The antibody Fv in this example covers a patch of strands and loops on a DUF2577 domain-containing protein from Oscillospiraceae. The surface mixes aromatic rings and exposed backbone with scattered charges of both signs. Nothing here is measured in a laboratory: the structures and the verdict on each change all come from computer prediction.

Target sequence: MSRWAVEMAEALRGDGSGGADGSWRFATVNTASPLTIKAHDQVISKYLYKSASLSLQAGDEVLVYETGVAFYIIAKVVPV

Starting design: VH: QVQLQQSDAELVKPGASVKISCKASGYTFTSDYMHWAKQKPEQGLEWIGYINPSNGRTKYNEKFKGKATLTADKSSSTAYMQLNSLTSEDSAVYFCKRFKDDHWGQGTTLTVSS VL: DIQMTQSPASLSVSVGETVTITCRASENIYGYLAWYQQKQGKSPQLLVYAAKKLDDGVPSRFSGSGSGTQYSLKINSLQSEDFGSYYCQHNRNTPLTFGGGTRLEIK

Co-folded model of the target and the binder:
């Protein structure tokens, strides 16, 4: 099982707490290298994680799961 | 400029309760998690838990469940930690800390003395 | 819970020396590790996050390294303002736990 999948499953389960304690939100990739995202007026560069297979570019819109200890980039979203 | 202003030092008797405050300014209080930590001189730092001020959800270190209660008041941009049934083991410096930028309050010294 | 074992507990060293402080985690923490500096009477201050990324404003004489269960903080060419206490902390999951600390004293 990939490290990303294990970490995400643990974050979503909220192990030992009886449910997820984080929140979902959209953000925009601010820079790709180093990776930063922008949510509202804040640039987030610390405690930021993604799937190794995600390829992100500045301007991409992403779905993020925020907890009290980390920000997880779950997916890139595009209009269809 | 972010500031976390904690309440003054407390001297209390065993068995009492205390409520330590952490007033936030310089950012939107509900936009970030607030953490709390305990520090004793010989035992170093312990993580107590965090609160999400936007919805009041908390996560606790199991060691501090029943001892500590975290709350947040949106209208005053203030996070609170209540400590119950105090003993000498609760004598420590307590810190609040904003998650996203790792900004710490100045600390609140609690002395539990018989 | 993940236990963090930090060593040494204390060091006496001279200005200009190089210091290495280590932390061992009881299980893999995948680089989710921070280092804090705390000067006497002050709040802790972040030095390193994600095992090896320096926080803004931290002098380049500080460096973090490691992976898996073994992590280190290195201070090259120690300055007089570097004395104080140092703590590692993992943020792999909750509870967040700290190492026992290292008190760095200047001879």
């Amino acid at each position: 099982m990939s490290r990303w999948a294990v970490e995400m499953a643990e974050a979503l389960r909220g192990d030992g707490s009886g449910g997820a304690d984080g929140s979902w939100r959209f953000a925009t990739v601010n820079t790709a290298s180093p990776l930063t995202i922008k949510a509202h007026d804040q640039v987030i560069s610390k405690y930021l994680y993604k799937s190794a297979s995600l390829s992100l570019q500045a301007g991409d819109e992403v779905l993020v799961y925020e907890t009290g200890v980390a920000f997880y980039i779950i997916a890139k979203v595009v209009p269809v | 400029q972010v500031q976390l202003q904690q309440s003054d030092a407390e001297l209390v008797k065993p068995g009492a309760s205390v409520k330590i405050s952490c007033k936030a300014s310089g950012y939107t209080f509900t936009s970030d998690y607030m953490h709390w930590a305990k520090q004793k001189p010989e035992q170093g730092l312990e993580w107590i838990g965090y609160i999400n001020p936007s919805n009041g959800r908390t996560k606790y270190n199991e060691k501090f469940k029943g001892k500590a209660t975290l709350t947040a008041d949106k209208s005053s941009s203030t996070a609170y930690m209540q400590l119950n049934s105090l003993t000498s083991e609760d004598s420590a410096v307590y810190f609040c800390k904003r998650f996203k930028d790792d900004h710490w309050g100045q600390g609140t010294t609690l002395t539990v003395s018989s | 819970d993940i236990q963090m074992t930090q060593s040494p507990a204390s060091l006496s060293v001279s200005v200009g020396e190089t210091v290495t402080i280590t932390c061992r985690a009881s299980e893999n923490i995948y680089g989710y590790l921070a280092w804090y500096q705390q000067k006497q009477g002050k709040s802790p201050q972040l030095l390193v996050y994600a095992a090896k990324k320096l926080d803004d404003g931290v002098p380049s004489r500080f460096s973090g390294s490691g992976s898996g269960t073994q992590y280190s903080l290195k201070i090259n060419s120690l300055q007089s303002e570097d004395f104080g206490s140092y703590y590692c902390q993992h943020n792999r999951n909750t509870p967040l736990t700290f190492g026992g600390g290292t008190r760095l004293e200047i001879k």

Numbering runs sequentially along each chain. Binder residues carry the label VH or VL, and unlabelled residues belong to the target.

At the outset, VH Phe99 rests against Tyr47, Gly68, Val69 and Phe71, while VH Tyr33 lies along Glu66, Thr67 and Gly68. VH Asp102 and VL Asp55 form salt bridges with Lys46, and VH Lys100 forms one with Glu66. This Fv is the first working design, and each step is compared with the working design of the moment.

Step 1 combines VH K59N+D102W with VL Y30E+T94E, and predicted binding is far weaker. The variant cannot be placed on the target with confidence, so there are no new contacts to read. VH Asp102 originally pairs with Lys46 and hydrogen-bonds to Tyr47, whereas the other three positions only graze the target. Trading that carboxylate for a bulky indole is a plausible cause, but no swap is tested alone. The starting design stays.

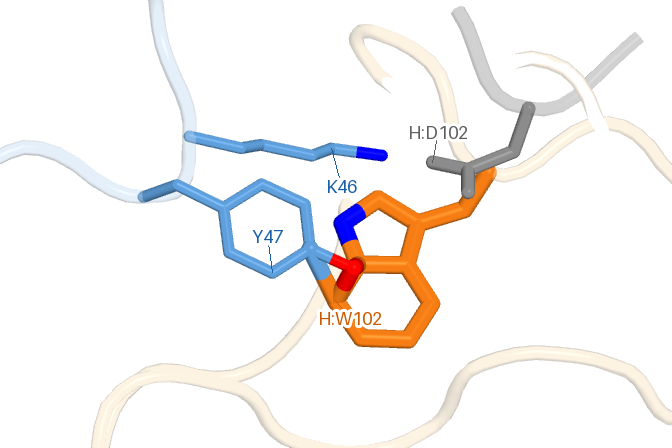
VH D102W beside Lys46 and Tyr47, with the old side chain in gray, the new one in orange and the target's residues in blue. Here and below, any dashes link polar atoms that lie close in one sampled model; the text follows the consensus of the predictions, so the two can differ.

Step 2 combines VH S31T+Y50F+K100I with VL N93S, and the modelled interaction gets stronger. In CDR-H3, VH Lys100 pairs with Glu66 and hydrogen-bonds to Gln42, but also sits near the like charge of Arg25. Isoleucine gives up those polar interactions and lies against Gln42, Ile44 and Phe71, a largely nonpolar setting that should suit it. VH Thr31 in CDR-H1 packs against His40 and bonds to Arg25 through its backbone, where serine made little contact. VH Phe50, lacking the hydroxyl, loses the hydrogen bond to Asp21 but still meets Gly68, and VL Ser93 makes no lasting contact.

Elsewhere, VH Lys59 gains a salt bridge with Asp21, while VH Asp102 loses its own with Lys46. The credit belongs to the set, and all four swaps enter the working design.

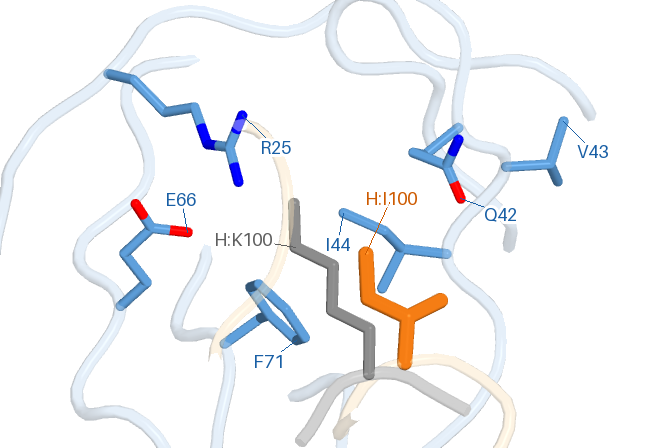
VH K100I among Arg25, Gln42, Ile44, Glu66 and Phe71.

Step 3, VH R98P, is computed to be unfavorable. The arginine in CDR-H3 hydrogen-bonds to Gln42, which proline cannot do, and nearby VH Ile100 also loses its packing against that glutamine. Proline's restricted backbone may disturb the loop as well. The arginine is retained.

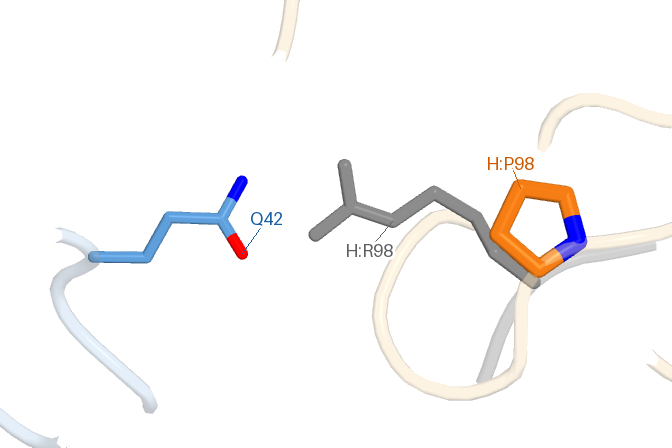
VH R98P shown with Gln42.

In step 4, the framework swap VL Y49D scores below the working design. The tyrosine lies against Lys46 and Tyr47. Aspartate keeps both contacts and adds a hydrogen bond to the Tyr47 backbone, so the local contacts do not explain the decline. The broad ring may cover this surface better, and other contacts shift too, with VL Asn91 leaving Tyr47. The swap is dropped.

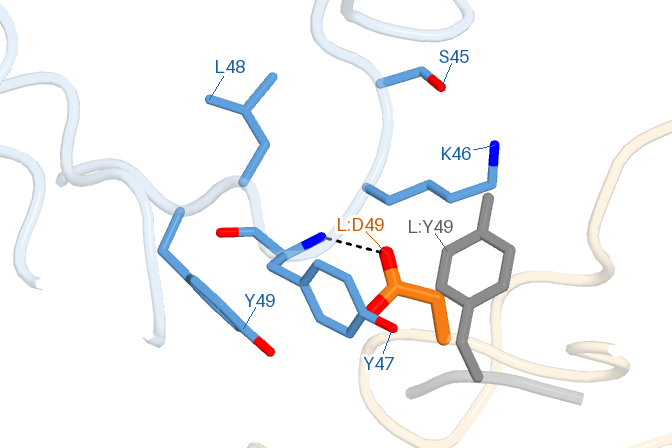
VL Y49D alongside the target segment from Ser45 to Tyr49.

Step 5 makes VH D101Y, and predicted binding is weaker. This CDR-H3 aspartate only brushes Lys46, while tyrosine reaches the backbone of Val43 with a hydrogen bond. However, VH Thr28 loses His40, VH Thr31 loses Arg25 and VH Asn52 loses Ser23. The larger side chain perhaps shifts the heavy chain on the target, costing more than the new bond returns. The aspartate stays.

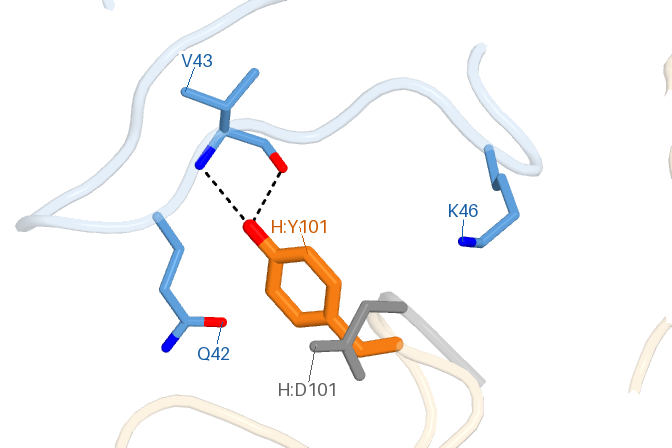
VH D101Y near Gln42, Val43 and Lys46.

Step 6, VH Y33L, is predicted to diminish binding. The CDR-H1 tyrosine spans Glu66, Thr67 and Gly68, whereas leucine reaches only Gly68. The heavy-chain contacts with His40, Arg25 and Ser23 again disappear, despite a new salt bridge from VH Arg57 to Glu66. A flat ring seems to fit this stretch better than a shorter, branched side chain, and tyrosine is kept.

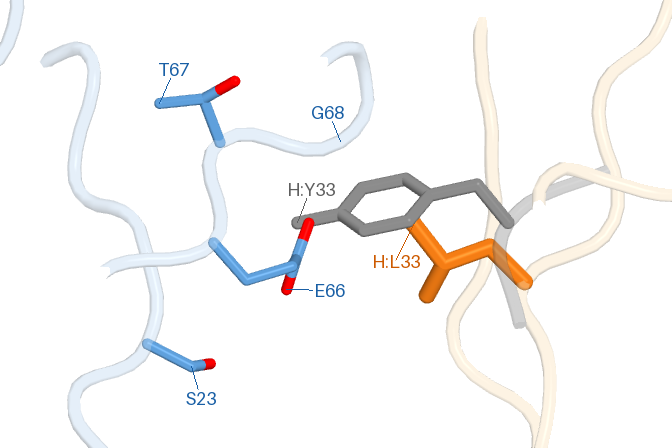
VH Y33L with Ser23, Glu66, Thr67 and Gly68.

With step 7, VL D55S, the modelled interaction gets weaker. The CDR-L2 aspartate packs against Lys46 and pairs with its charge, while the neutral serine hardly reaches it. No other contact changes, making this a clean argument for an acid beside that lysine. The working design keeps its aspartate.

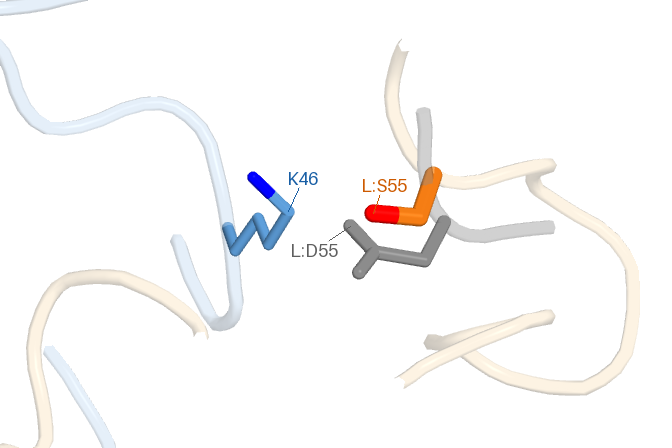
VL D55S next to Lys46.

Step 8, VH Y27W, scores about level with the working design. The CDR-H1 tyrosine skims Asp41 and Gln42, and tryptophan skims only Gln42. Elsewhere, VH Phe50 gains Val69 as VH Thr28 loses His40. The larger ring apparently finds nothing more to cover, and it is not adopted.

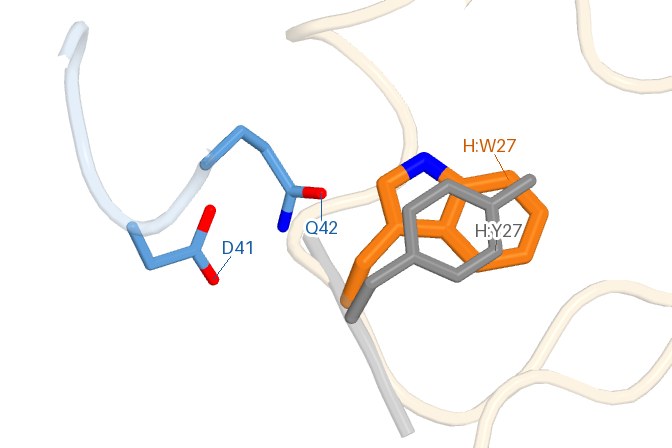
VH Y27W near Asp41 and Gln42.

Step 9, VL Y32R, is predicted to boost binding. In CDR-L1, the tyrosine simply lies against the target's Tyr49. Arginine preserves that packing, hydrogen-bonds to Tyr49 and Tyr72, and extends to a salt bridge with Glu7 on a helix. Its long stem and charged, hydrogen-donating tip appear well matched to a site where tyrosines border an acid. Although VH Asn52 loses its bond to Ser23, the swap joins the working design.

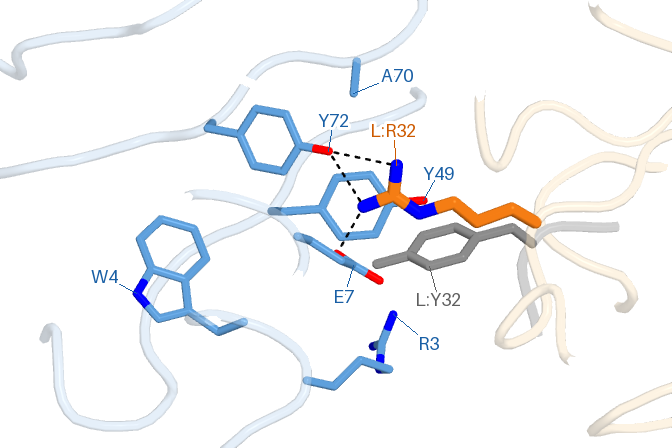
VL Y32R among Arg3, Glu7, Tyr49 and Tyr72.

Step 10, VL G31N, leaves predicted binding essentially unchanged. Neither residue at this CDR-L1 position holds a contact with the target. VH Thr28 loses a backbone bond to Asp41 and VL Arg32 loses packing against Glu7, with no evident cost. Glycine remains.

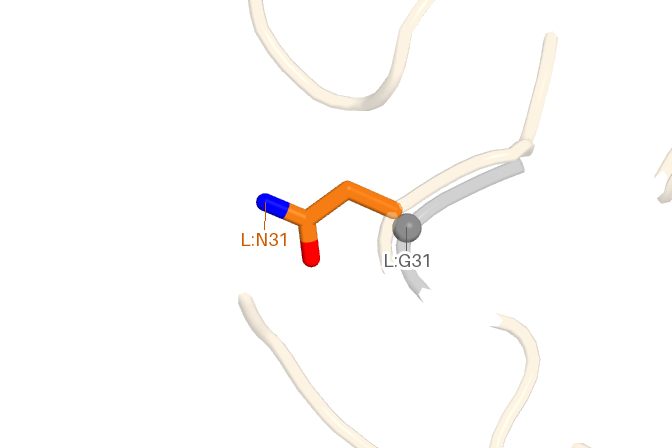
VL G31N, with no target residue close enough to be drawn.

Step 11, VH F99L, is computed to be favorable. The CDR-H3 phenylalanine touches Tyr47, Gly68, Val69, Ala70 and Phe71, and leucine keeps all but Ala70. Meanwhile VH Asp102 recovers its salt bridge with Lys46, along with its hydrogen bond and packing to Tyr47. A smaller hydrophobic side chain may let the loop settle more closely, enough to outweigh a lost salt bridge between VL Arg92 and Glu10. Leucine is carried forward.

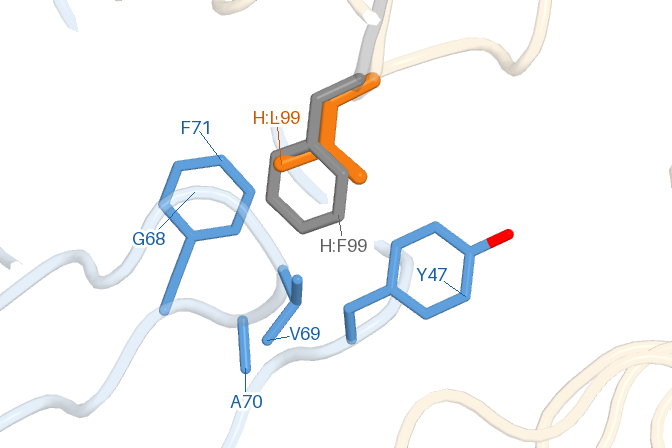
VH F99L against Tyr47, Gly68, Val69, Ala70 and Phe71.

Step 12 tries VH Y33L in this newer background, and it scores far below the working design. Here the tyrosine hydrogen-bonds to Ser23 and packs against Glu66 and Gly68. Leucine retains the packing but has no hydroxyl for the bond, and VH Leu99 slips off Gly68. These changes may account for only part of so large a fall, but both backgrounds favor tyrosine, which stays.

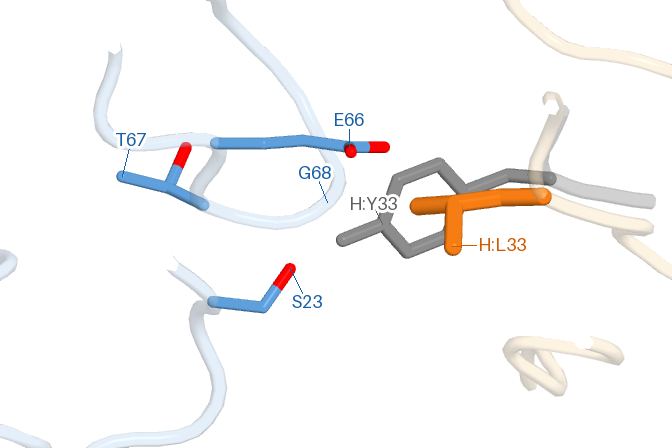
VH Y33L in the newer background, with Ser23, Glu66, Thr67 and Gly68.

Step 13 combines VH T31S+I100K with VL R32F+T94D, and the modelled interaction gets much weaker. VH Ser31 exchanges the Arg25 and His40 contacts for a bond to Gln42, and VH Thr28 loses His40 and Asp41. VH Lys100 regains Glu66 but again sits near Arg25. VL Phe32 keeps only the packing on Tyr49, giving up Glu7 and Tyr72. VL Asp94 in CDR-L3 pairs with Arg3, yet lies close to the negative Glu7. Each new salt bridge thus comes with a repulsion, though the blame cannot be divided among the swaps. None is kept.

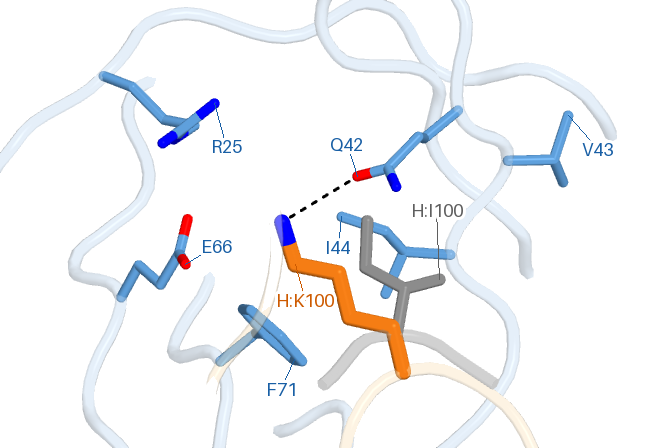
VH I100K among Arg25, Gln42, Ile44, Glu66 and Phe71.

Step 14 combines VH Y27Q+Y33D with VL Y30E+L96I, and predicted binding is weaker. VH Asp33 replaces the ring's packing and its Ser23 bond with a negative charge near Glu66. VL Glu30 pairs with Arg3 but also approaches Glu7. VH Gln27 adds a hydrogen bond to Gln42 while VH Arg98 loses one, and VL Ile96 meets Val69 as leucine did. Given the earlier results, losing VH Tyr33 is a likely contributor, though it is not isolated here. The working design is unchanged.

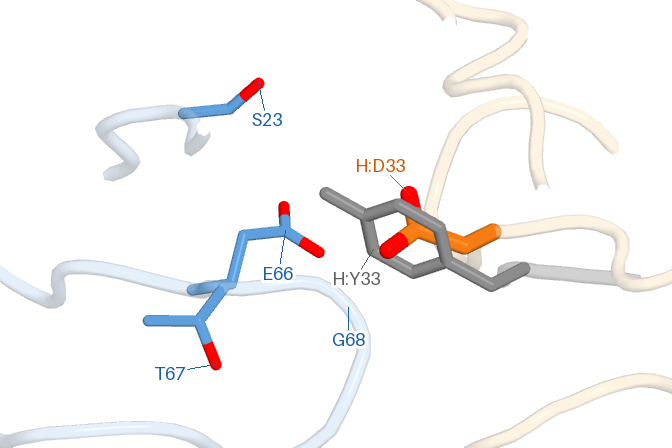
VH Y33D with Ser23, Glu66, Thr67 and Gly68.

Step 15, VH R98L, scores below the working design. Leucine loses the hydrogen bond to Gln42 and makes no lasting contact of its own, and the return of the salt bridge from VL Arg92 to Glu10 does not compensate. Since leucine and proline both fall short, the missing polar side chain is a simpler explanation than backbone strain alone. Arginine stays.

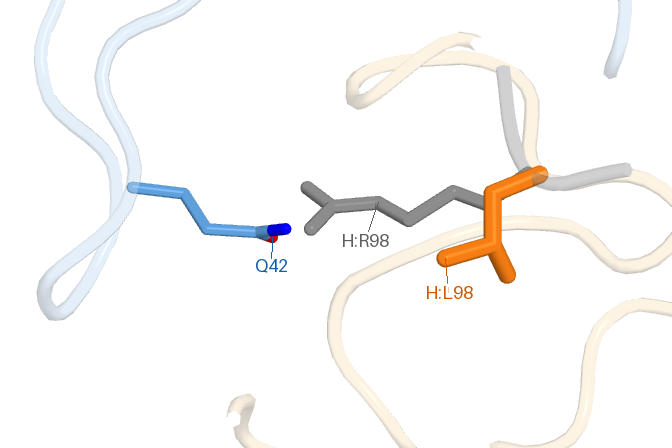
VH R98L shown with Gln42.

The best design is therefore the one from step 11, carrying VH S31T+Y50F+F99L+K100I and VL Y32R+N93S. Its modelled interface is confident, and its predicted binding is far stronger than that of the starting Fv.

Final design: VH: QVQLQQSDAELVKPGASVKISCKASGYTFTTDYMHWAKQKPEQGLEWIGFINPSNGRTKYNEKFKGKATLTADKSSSTAYMQLNSLTSEDSAVYFCKRLIDDHWGQGTTLTVSS VL: DIQMTQSPASLSVSVGETVTITCRASENIYGRLAWYQQKQGKSPQLLVYAAKKLDDGVPSRFSGSGSGTQYSLKINSLQSEDFGSYYCQHNRSTPLTFGGGTRLEIK

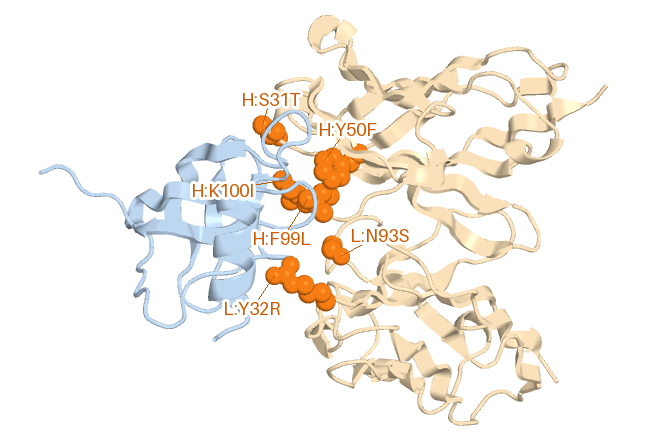
The whole final complex, with the target in pale blue, the binder in pale orange and the side chains that differ from the start as orange spheres.

Against this target, the predictions favor a nonpolar center in CDR-H3, with VH Leu99 over Tyr47, Val69 and Phe71. VH Ile100 beside Ile44 and VH Thr31 beside His40 fit well too, though they are supported only as part of a group. Around that center, the models prefer tyrosine at VH 33 along Glu66 and Gly68, and at VL 49 over Lys46 and Tyr47. They also favor long polar reach, from VH Arg98 to Gln42 and from VL Arg32 to Glu7 and Tyr72. Lys46 is best met by acids, clearly at VL 55 and probably at VH 102.

The predictions argue against replacing those tyrosines with smaller side chains, removing the arginine at VH 98, or putting a bulky ring at VH 101. They also suggest caution with charges that meet a partner and a like charge together, as lysine at VH 100 does between Glu66 and Arg25, and as acids at VL 30 or VL 94 do between Arg3 and Glu7.